Interviewer: The starting design is a nanobody against the NifU N-terminal domain-containing protein of the NIF FeS cluster assembly system, from unclassified Pelagibacteraceae.

The target, possibly one domain of the protein, is: MDLDIIKIASDTTNNKILKDYTHRSKYKNKTCGDIIEMRVNIKKNIIQDIGYQTKSCVYCQASASLISHKLIKKSKNKVNYLLKNLIDYFENEIKPLPKNLNKFNKLFNKKNISRKNCVLMPLIALKKLSIDE

The nanobody is: QVQLQESGGGLVQPGGSLRLSCAASGDVSSIEILGWYRQSPGKQRELVATIMSSGDTEHVYSVKGRFTISRENAKNAWYLQMNSLKPEDTGVYYCHAFIRGSTFSWGQGTQVTVSS

Predicted structure:
């Protein structure tokens, strides 16, 4: 187990029940039964807060922790940017992640490819929120 | 829920040894990863070593060869054997459990002081 993954996952600041939300989704991985729920509060095109709740592996929890920190207090337009760059990463391994996403390199690298379904769970839940509609 | 209680800290001279213990109670079988963290004065809490439910261990470079994490399943206890202690190892040591279902449990910490 990479110690950096455990360190990232242990930041549970946004692992919480967000009661005041505008968007909510759940995603269940049918293979292993892991689940994640994401709730987002958006006002005037700014993401005010994110809360996630999950019963999942440490890779999923690390991913959810990083994603929530990246998006809180940012424009909702950042959601599509994040989805495009991170979901497509495993198909486009030739190119490194953009510099402003370099904190994701601990998760999005070749040594974690066997865990890609865990790493992607929060992004799939985020995509289902349809925030840019 | 899991409750964690650390013990075994104290004052020791450089080059000395201590063994920290982490006793767990509650839903202990749900612990997937147990780790030891430390917090030196004026610094952020840092990860020191981990042990997985599989038995696999990892140690940070600064403690490799000196510290050993282990567990004793019959007692629901985990240990950090600390040898060749240095003043830089001074701090509050916490055990920490990762449980599937988004719960991390922390102990209250035990003080380790290494001074000449």
């Amino acid at each position: 187990m990479d110690l950096d993954i455990i360190k990232i996952a242990s930041d549970t600041t946004n692992n919480k029940i967000l009661k005041d939300y505008t968007h909510r989704s759940k995603y269940k991985n049918k293979t292993c039964g892991d689940i994640i729920e994401m709730r987002v509060n958006i006002k005037k095109n700014i993401i005010q807060d994110i809360g996630y709740q999950t019963k999942s592996c440490v890779y999923c929890q690390a991913s959810a922790s990083l994603i929530s920190h990246k998006l809180i207090k940012k424009s909702k337009n950042k959601v599509n940017y994040l989805l495009k760059n991170l979901i497509d990463y495993f198909e486009n391994e030739i190119k490194p992640l953009p510099k402003n996403l370099n904190k994701f390199n601990k998760l999005f690298n070749k040594k974690n490819i066997s865990r890609k379904n865990c790493v992607l769970m929060p992004l799939i839940a985020l995509k289902k929120l349809s925030i840019d509609e | 829920q899991v409750q964690l209680q650390e013990s075994g800290g104290g004052l020791v001279q450089p080059g000395g040894s201590l063994r920290l213990s982490c006793a767990a109670s509650g839903d202990v079988s749900s612990i997937e990863i147990l780790g030891w963290y430390r917090q030196s004065p004026g610094k952020q809490r840092e990860l020191v070593a981990t042990i997985m439910s599989s038995g696999d261990t990892e140690h940070v470079y600064s403690v490799k060869g000196r510290f050993t994490i282990s567990r004793e399943n019959a007692k629901n206890a985990w240990y950090l054997q600390m040898n060749s202690l240095k003043p830089e190892d001074t701090g509050v040591y916490y055990c920490h459990a990762f449980i599937r279902g988004s719960t991390f449990s922390w102990g209250q910490g035990t003080q380790v002081t290494v001074s000449s």

How does it sit?

Designer: Structures and outcomes here are all computed, not measured. Numbering runs sequentially along each chain, with no antibody scheme. The binder's I33 in CDR1, framework L47, and T50, M52 and E58 in CDR2 cover the target's M1, L3, I6 and V58. In CDR3, F98 rests against target C57, V58 and Q61, and F104 against A9, S10 and T12. Binder R100 forms a salt bridge with target D34, while S102 hydrogen-bonds to target T54, backbone to backbone.

Interviewer: The first trial is I33Y, where the isoleucine touches target I6 and V58. Would it strengthen the grip?

Designer: No, the predicted grip weakens. The variant has no reliable placement, perhaps because a large polar ring fits poorly between those aliphatic side chains. The start remains the running best.

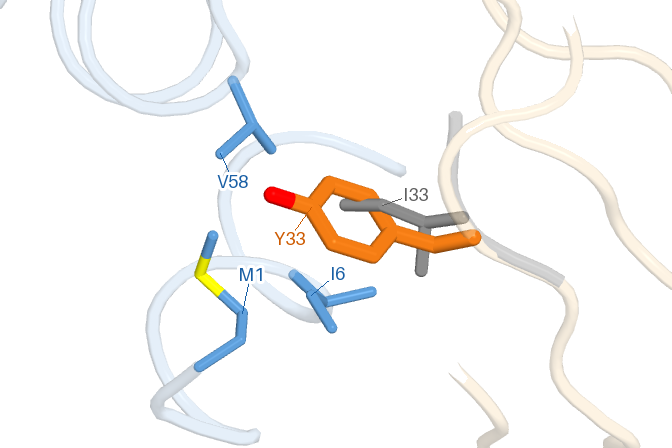
I33Y near target M1, I6 and V58, with the old side chain gray, the new one orange and target residues blue. Throughout, dashed lines are the polar contacts of just the one model drawn; the text counts only contacts that most of the models share.

Interviewer: How does F98Y alter the interaction? The phenylalanine lies against target C57, V58 and Q61.

Designer: The predicted interaction is diminished, and the model cannot settle on a pose. The added hydroxyl may lack room or a partner. F98 stays.

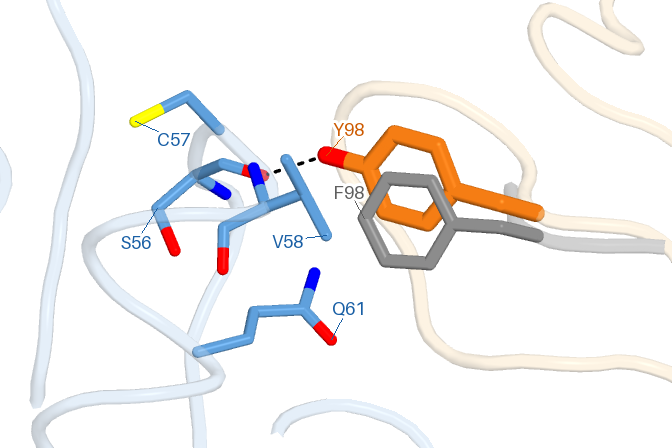
F98Y near target C57, V58 and Q61.

Interviewer: Binder G101, in CDR3, only grazes target T54, K55, S56 and Q61. What is the net effect of G101R?

Designer: A net gain in predicted binding. The arginine forms a salt bridge with target D34, hydrogen-bonds to the G33 backbone and leans on S56. Binder S102 gains a backbone hydrogen bond to target Q61, while R100 loses its bridge and F104 leaves target T12. Position 101 probably gives a positive charge better access to D34. This becomes the running best.

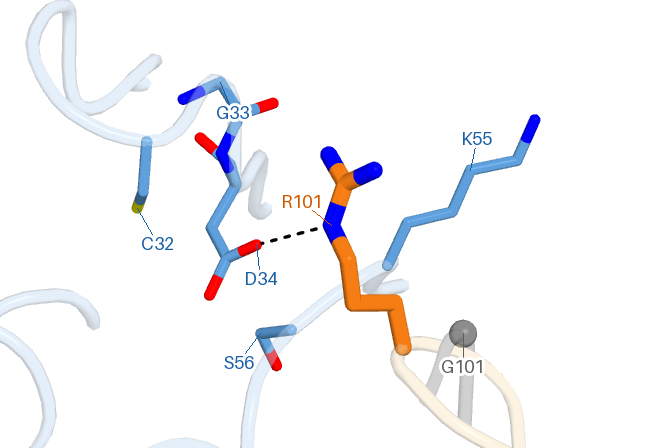
G101R near target G33, D34 and S56, with the old binder laid onto the new pose.

Interviewer: Binder D56, in CDR2, has no lasting contact. Does the D56E variant bind more tightly than the running best?

Designer: No, about as tightly in the prediction. The longer acid reaches the backbone of target M1, but a hydrogen bond to a potentially mobile chain end may be worth little. It is not kept.

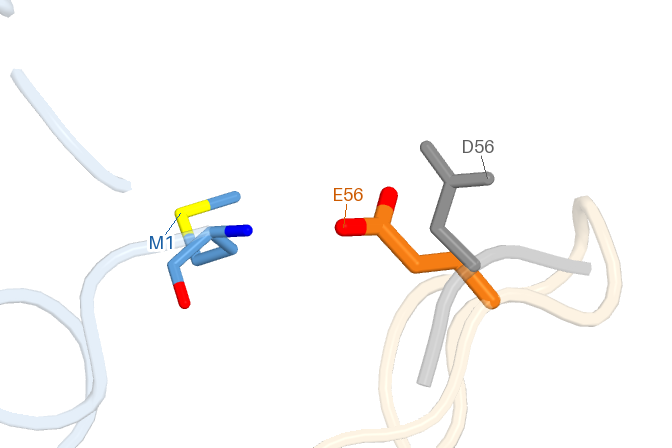
D56E near target M1.

Interviewer: Next, I33V comes with D56E. I33 touches target I6 and V58, and D56 nothing steadily. Harmful or helpful?

Designer: Harmful, the prediction suggests. V33 touches target M1 and I6 but leaves V58, and E56 again bonds to M1. Binder T50 loses target I6, R100 regains D34, and R101 trades the target's G33 backbone for those of C32 and S56. Since D56E alone is neutral, thinner hydrophobic packing around valine may be the cost in this setting. Neither is kept.

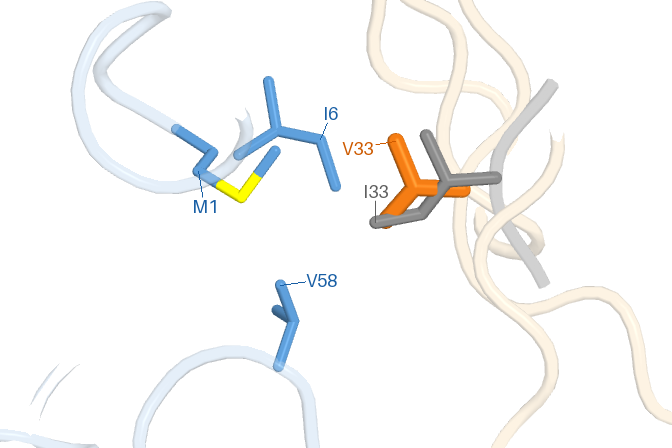
I33V near target M1, I6 and V58.

Interviewer: Would F98W strengthen the grip, replacing the ring that meets target C57, V58 and Q61?

Designer: No, the predicted grip is far weaker, with no dependable pose. Together with tyrosine, this suggests little room for anything larger than phenylalanine, which stays.

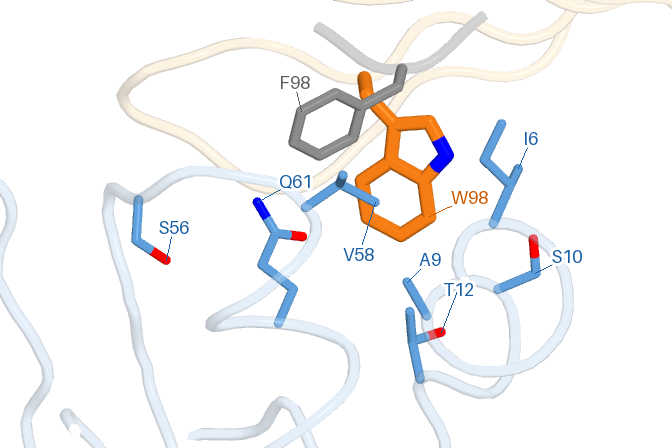
F98W near target I6, A9, V58 and Q61.

Interviewer: How do S54G and F104P together alter the interaction? Binder S54, in CDR2, has no regular contact, and F104 touches target A9 and S10.

Designer: The predicted interaction is greatly diminished, and the placement becomes uncertain. Glycine loosens a backbone and proline restricts it, so either loop could change shape, but the two effects cannot be separated. Both are dropped.

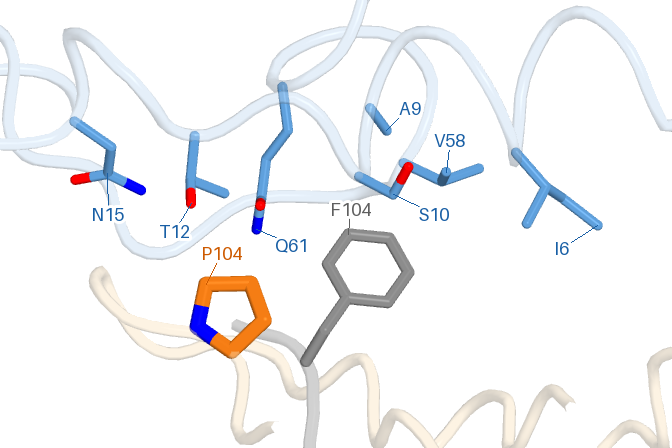
F104P near target A9, S10 and T12.

Interviewer: What is the net effect of I33V with R100Y? I33 touches target I6 and V58, while R100 now lacks a steady partner.

Designer: A net gain in predicted binding. Y100 hydrogen-bonds to target D34 and lies against S56 and C57. V33 touches target M1, I6 and V58, and binder E32 now meets C57 and V58, bonding to the latter's backbone. T50 loses target I6, and R101 its bond to G33. Tyrosine plausibly helps by offering both a flat surface and a hydroxyl, though this trial does not isolate it. Both mutations enter the running best.

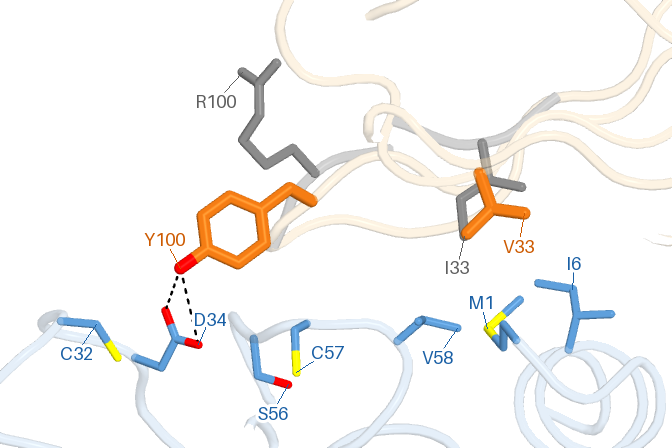
I33V and R100Y near target I6, D34, S56, C57 and V58.

Interviewer: Binder T50 rests on target L3. Does the T50W variant bind more tightly?

Designer: No, less tightly according to the model. Tryptophan touches target M1 as well as L3, but binder L47 loses a contact with target K7. The bulky ring may nudge that helix away from the framework. T50 stays.

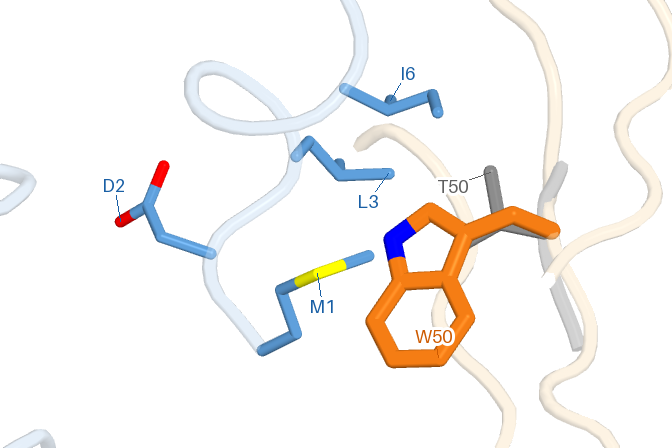
T50W near target M1, L3 and I6.

Interviewer: In CDR3, H96 just brushes target S10, and F104 covers I6, A9, S10 and T12. Is H96L with F104Y harmful or helpful?

Designer: Very harmful, by prediction, and no trustworthy pose emerges. The pair removes a polar group near target S10 and adds a hydroxyl to a packing ring. Either could be responsible, and neither is kept.

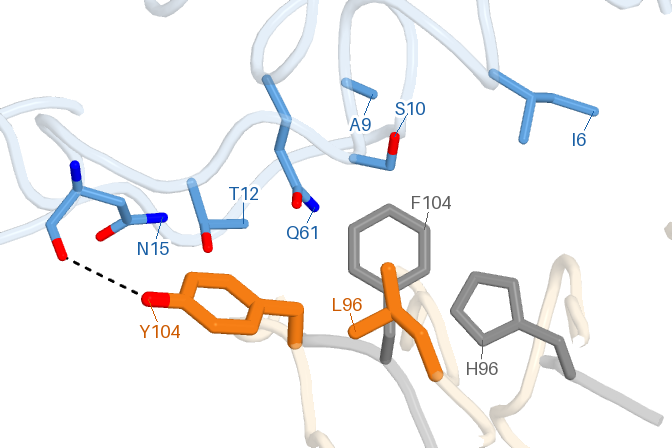
H96L and F104Y near target I6, A9, S10 and T12.

Interviewer: Would F98H with Y100R strengthen the grip? F98 meets target C57, V58 and Q61, while Y100 bonds to D34 and touches S56 and C57.

Designer: No, the predicted grip weakens sharply, leaving no convincing pose. Both replacements are more polar, which probably undermines packing around target C57. The running best is unchanged.

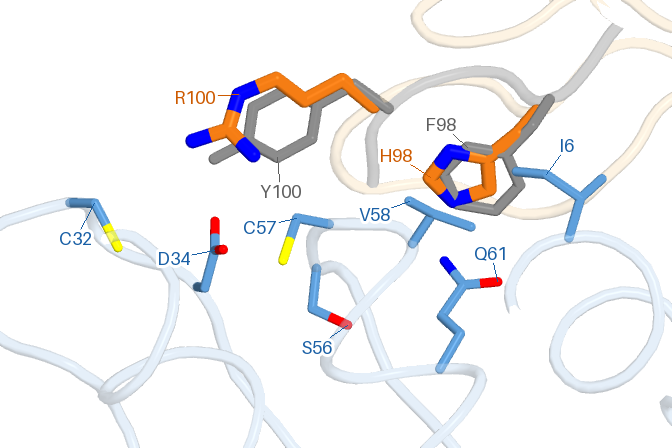
F98H and Y100R near target D34, C57, V58 and Q61.

Interviewer: How do T50I and R101Y alter the interaction? T50 touches target L3. R101 bridges to target D34, lies along K55 and bonds to the C32 and S56 backbones.

Designer: The modelled interaction is much diminished, without a reliable pose. Tyrosine cannot supply the salt bridge, a plausible cause, although T50I may contribute. Both are discarded.

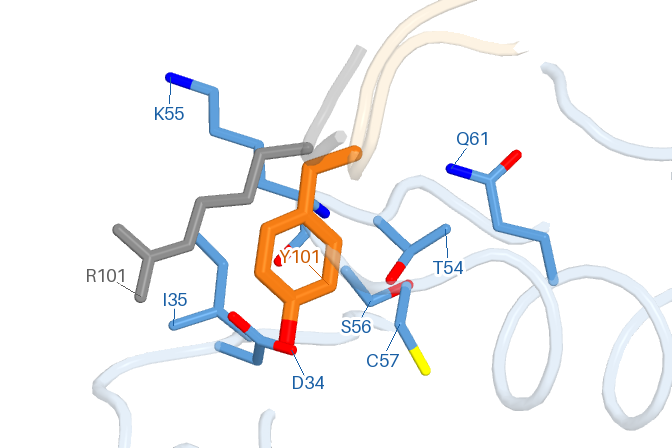
R101Y near target D34, K55 and S56, with the variant laid onto the earlier design's pose.

Interviewer: Binder D56 still has no steady contact. What is the net effect of D56E on the current running best?

Designer: Essentially no net effect is predicted. Glutamate again bonds to the backbone of target M1, which again seems to add little. D56 stays.

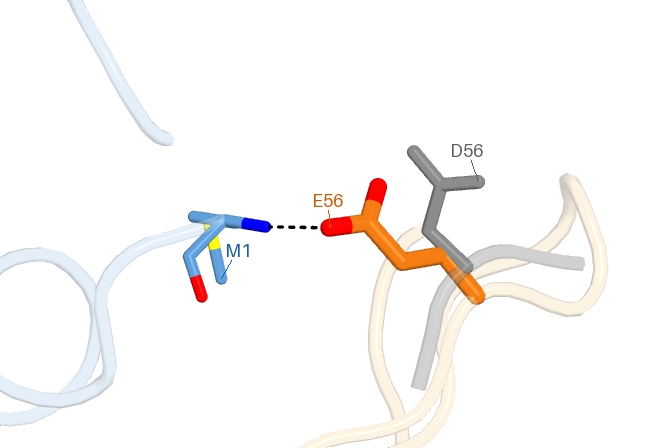
D56E near target M1.

Interviewer: The backbone of binder S102 bonds to target Q61, and F104 covers target I6, A9, S10 and T12. Does the variant with S102P and F104V bind more tightly?

Designer: No, far less tightly in the prediction, and its position is uncertain. Proline removes a backbone NH and constrains the loop, while valine offers less surface. Either might matter, and neither is kept.

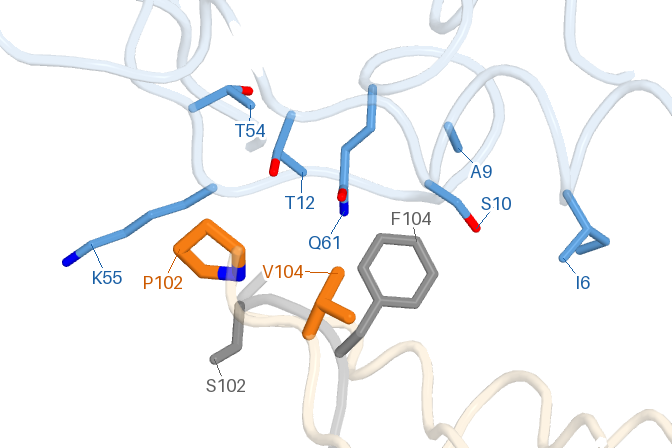
S102P and F104V near target A9, S10, T12 and Q61.

Interviewer: Is S102Q harmful or helpful, given serine's backbone bond to target Q61?

Designer: Neither, as far as the model shows. Glutamine keeps that bond, so the backbone probably matters more here than the side chain. S102 stays.

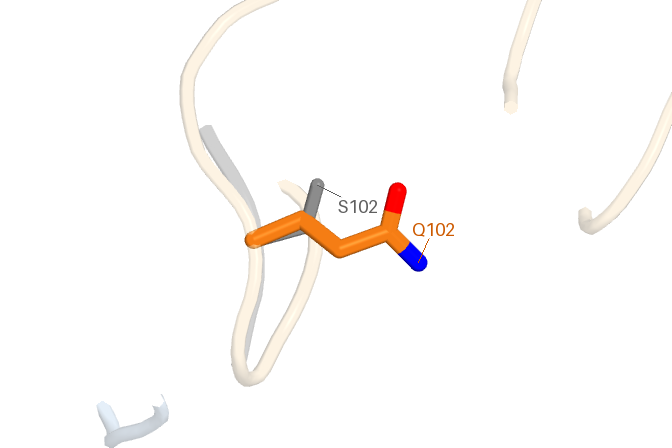
S102Q, with no target residue close enough to be drawn.

Interviewer: Would T103G with F104P strengthen the grip? Binder T103, in CDR3, has no stable contact, and F104 covers target I6, A9, S10 and T12.

Designer: Yes, predicted binding strengthens greatly. G103 skims target Q61, and P104 touches S10 and T12. Binder H96 now hydrogen-bonds to target S10, framework W106 settles against it, and F98 gains A9 while leaving C57. Binder E32 loses a salt bridge to target R115, and L47 loses K7. Glycine beside proline may let CDR3 bend so that its neighbours reach the helix. F104P fares badly with S54G in an earlier design, so context seems to matter and neither mutation earns sole credit. Both join the running best.

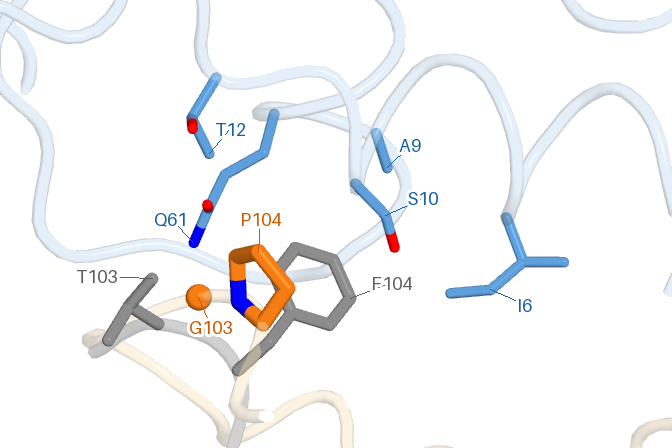
T103G and F104P near target A9, S10, T12 and Q61.

Interviewer: How do F98S and I99F alter the interaction? F98 now touches target A9, V58 and Q61, and its neighbour I99 only grazes Q61.

Designer: The predicted interaction is severely diminished, with no credible pose. Serine probably leaves a gap where the ring sat, though the added bulk at 99 could also interfere. Neither is kept.

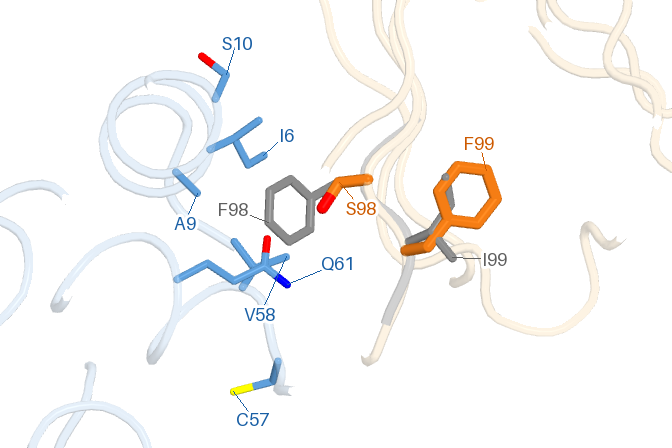
F98S and I99F near target A9, V58 and Q61.

Interviewer: What is the net effect of F98L with R101K? F98 touches target A9, V58 and Q61, while R101 engages target C32, D34, K55 and S56.

Designer: A large net loss in predicted binding. L98 touches target I6, A9, S10 and V58 but not Q61. K101 keeps K55 and the S56 backbone bond, yet loses the D34 bridge and the C32 bond. Binder Y37, L47 and I99 gain contacts with target S10, K7 and Q61 respectively, while W106 leaves S10. Lysine may be unable to copy arginine's forked hydrogen bonding, but leucine could share the blame. Both are dropped.

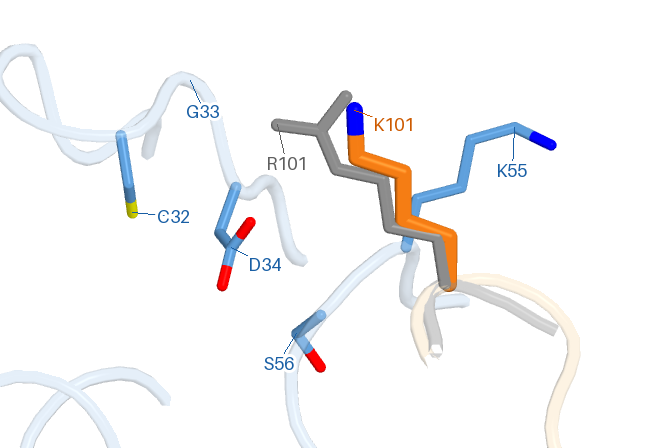
R101K near target C32, D34, K55 and S56.

Interviewer: Which design is best overall?

Designer: The one carrying I33V, R100Y, G101R, T103G and F104P. It is predicted to bind far better than the start, with a confidently modelled interface.

Its sequence is: QVQLQESGGGLVQPGGSLRLSCAASGDVSSIEVLGWYRQSPGKQRELVATIMSSGDTEHVYSVKGRFTISRENAKNAWYLQMNSLKPEDTGVYYCHAFIYRSGPSWGQGTQVTVSS

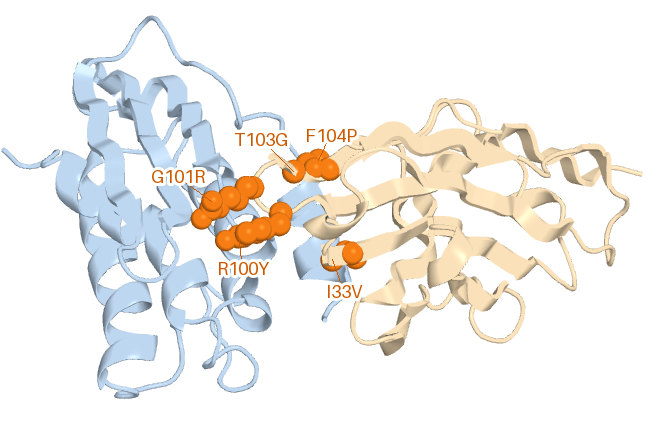
The final complex, with the target pale blue, the binder pale orange and side chains that differ from the start as orange spheres.

Interviewer: What does this target want from a binder?

Designer: The predictions favor a centre built on binder F98, Y100 and R101. Phenylalanine fits against target A9, V58 and Q61, and every variant replacing it fares worse. Tyrosine and arginine share target D34, with the ring covering S56 and C57 and the arginine bonding to nearby backbone. Binder E32 adds a bond to the backbone of target V58.

Around target S10 and T12, they favor the G103 and P104 pair, with H96 as a polar partner and W106 for packing. Over target L3 and I6, they favor modest side chains such as V33, L47 and T50.

They argue against large rings at binder positions 33 and 50, against giving up arginine at 101 and, less certainly, against proline at 102. Lengthening the side chain at binder 56 or 102 brings no predicted benefit.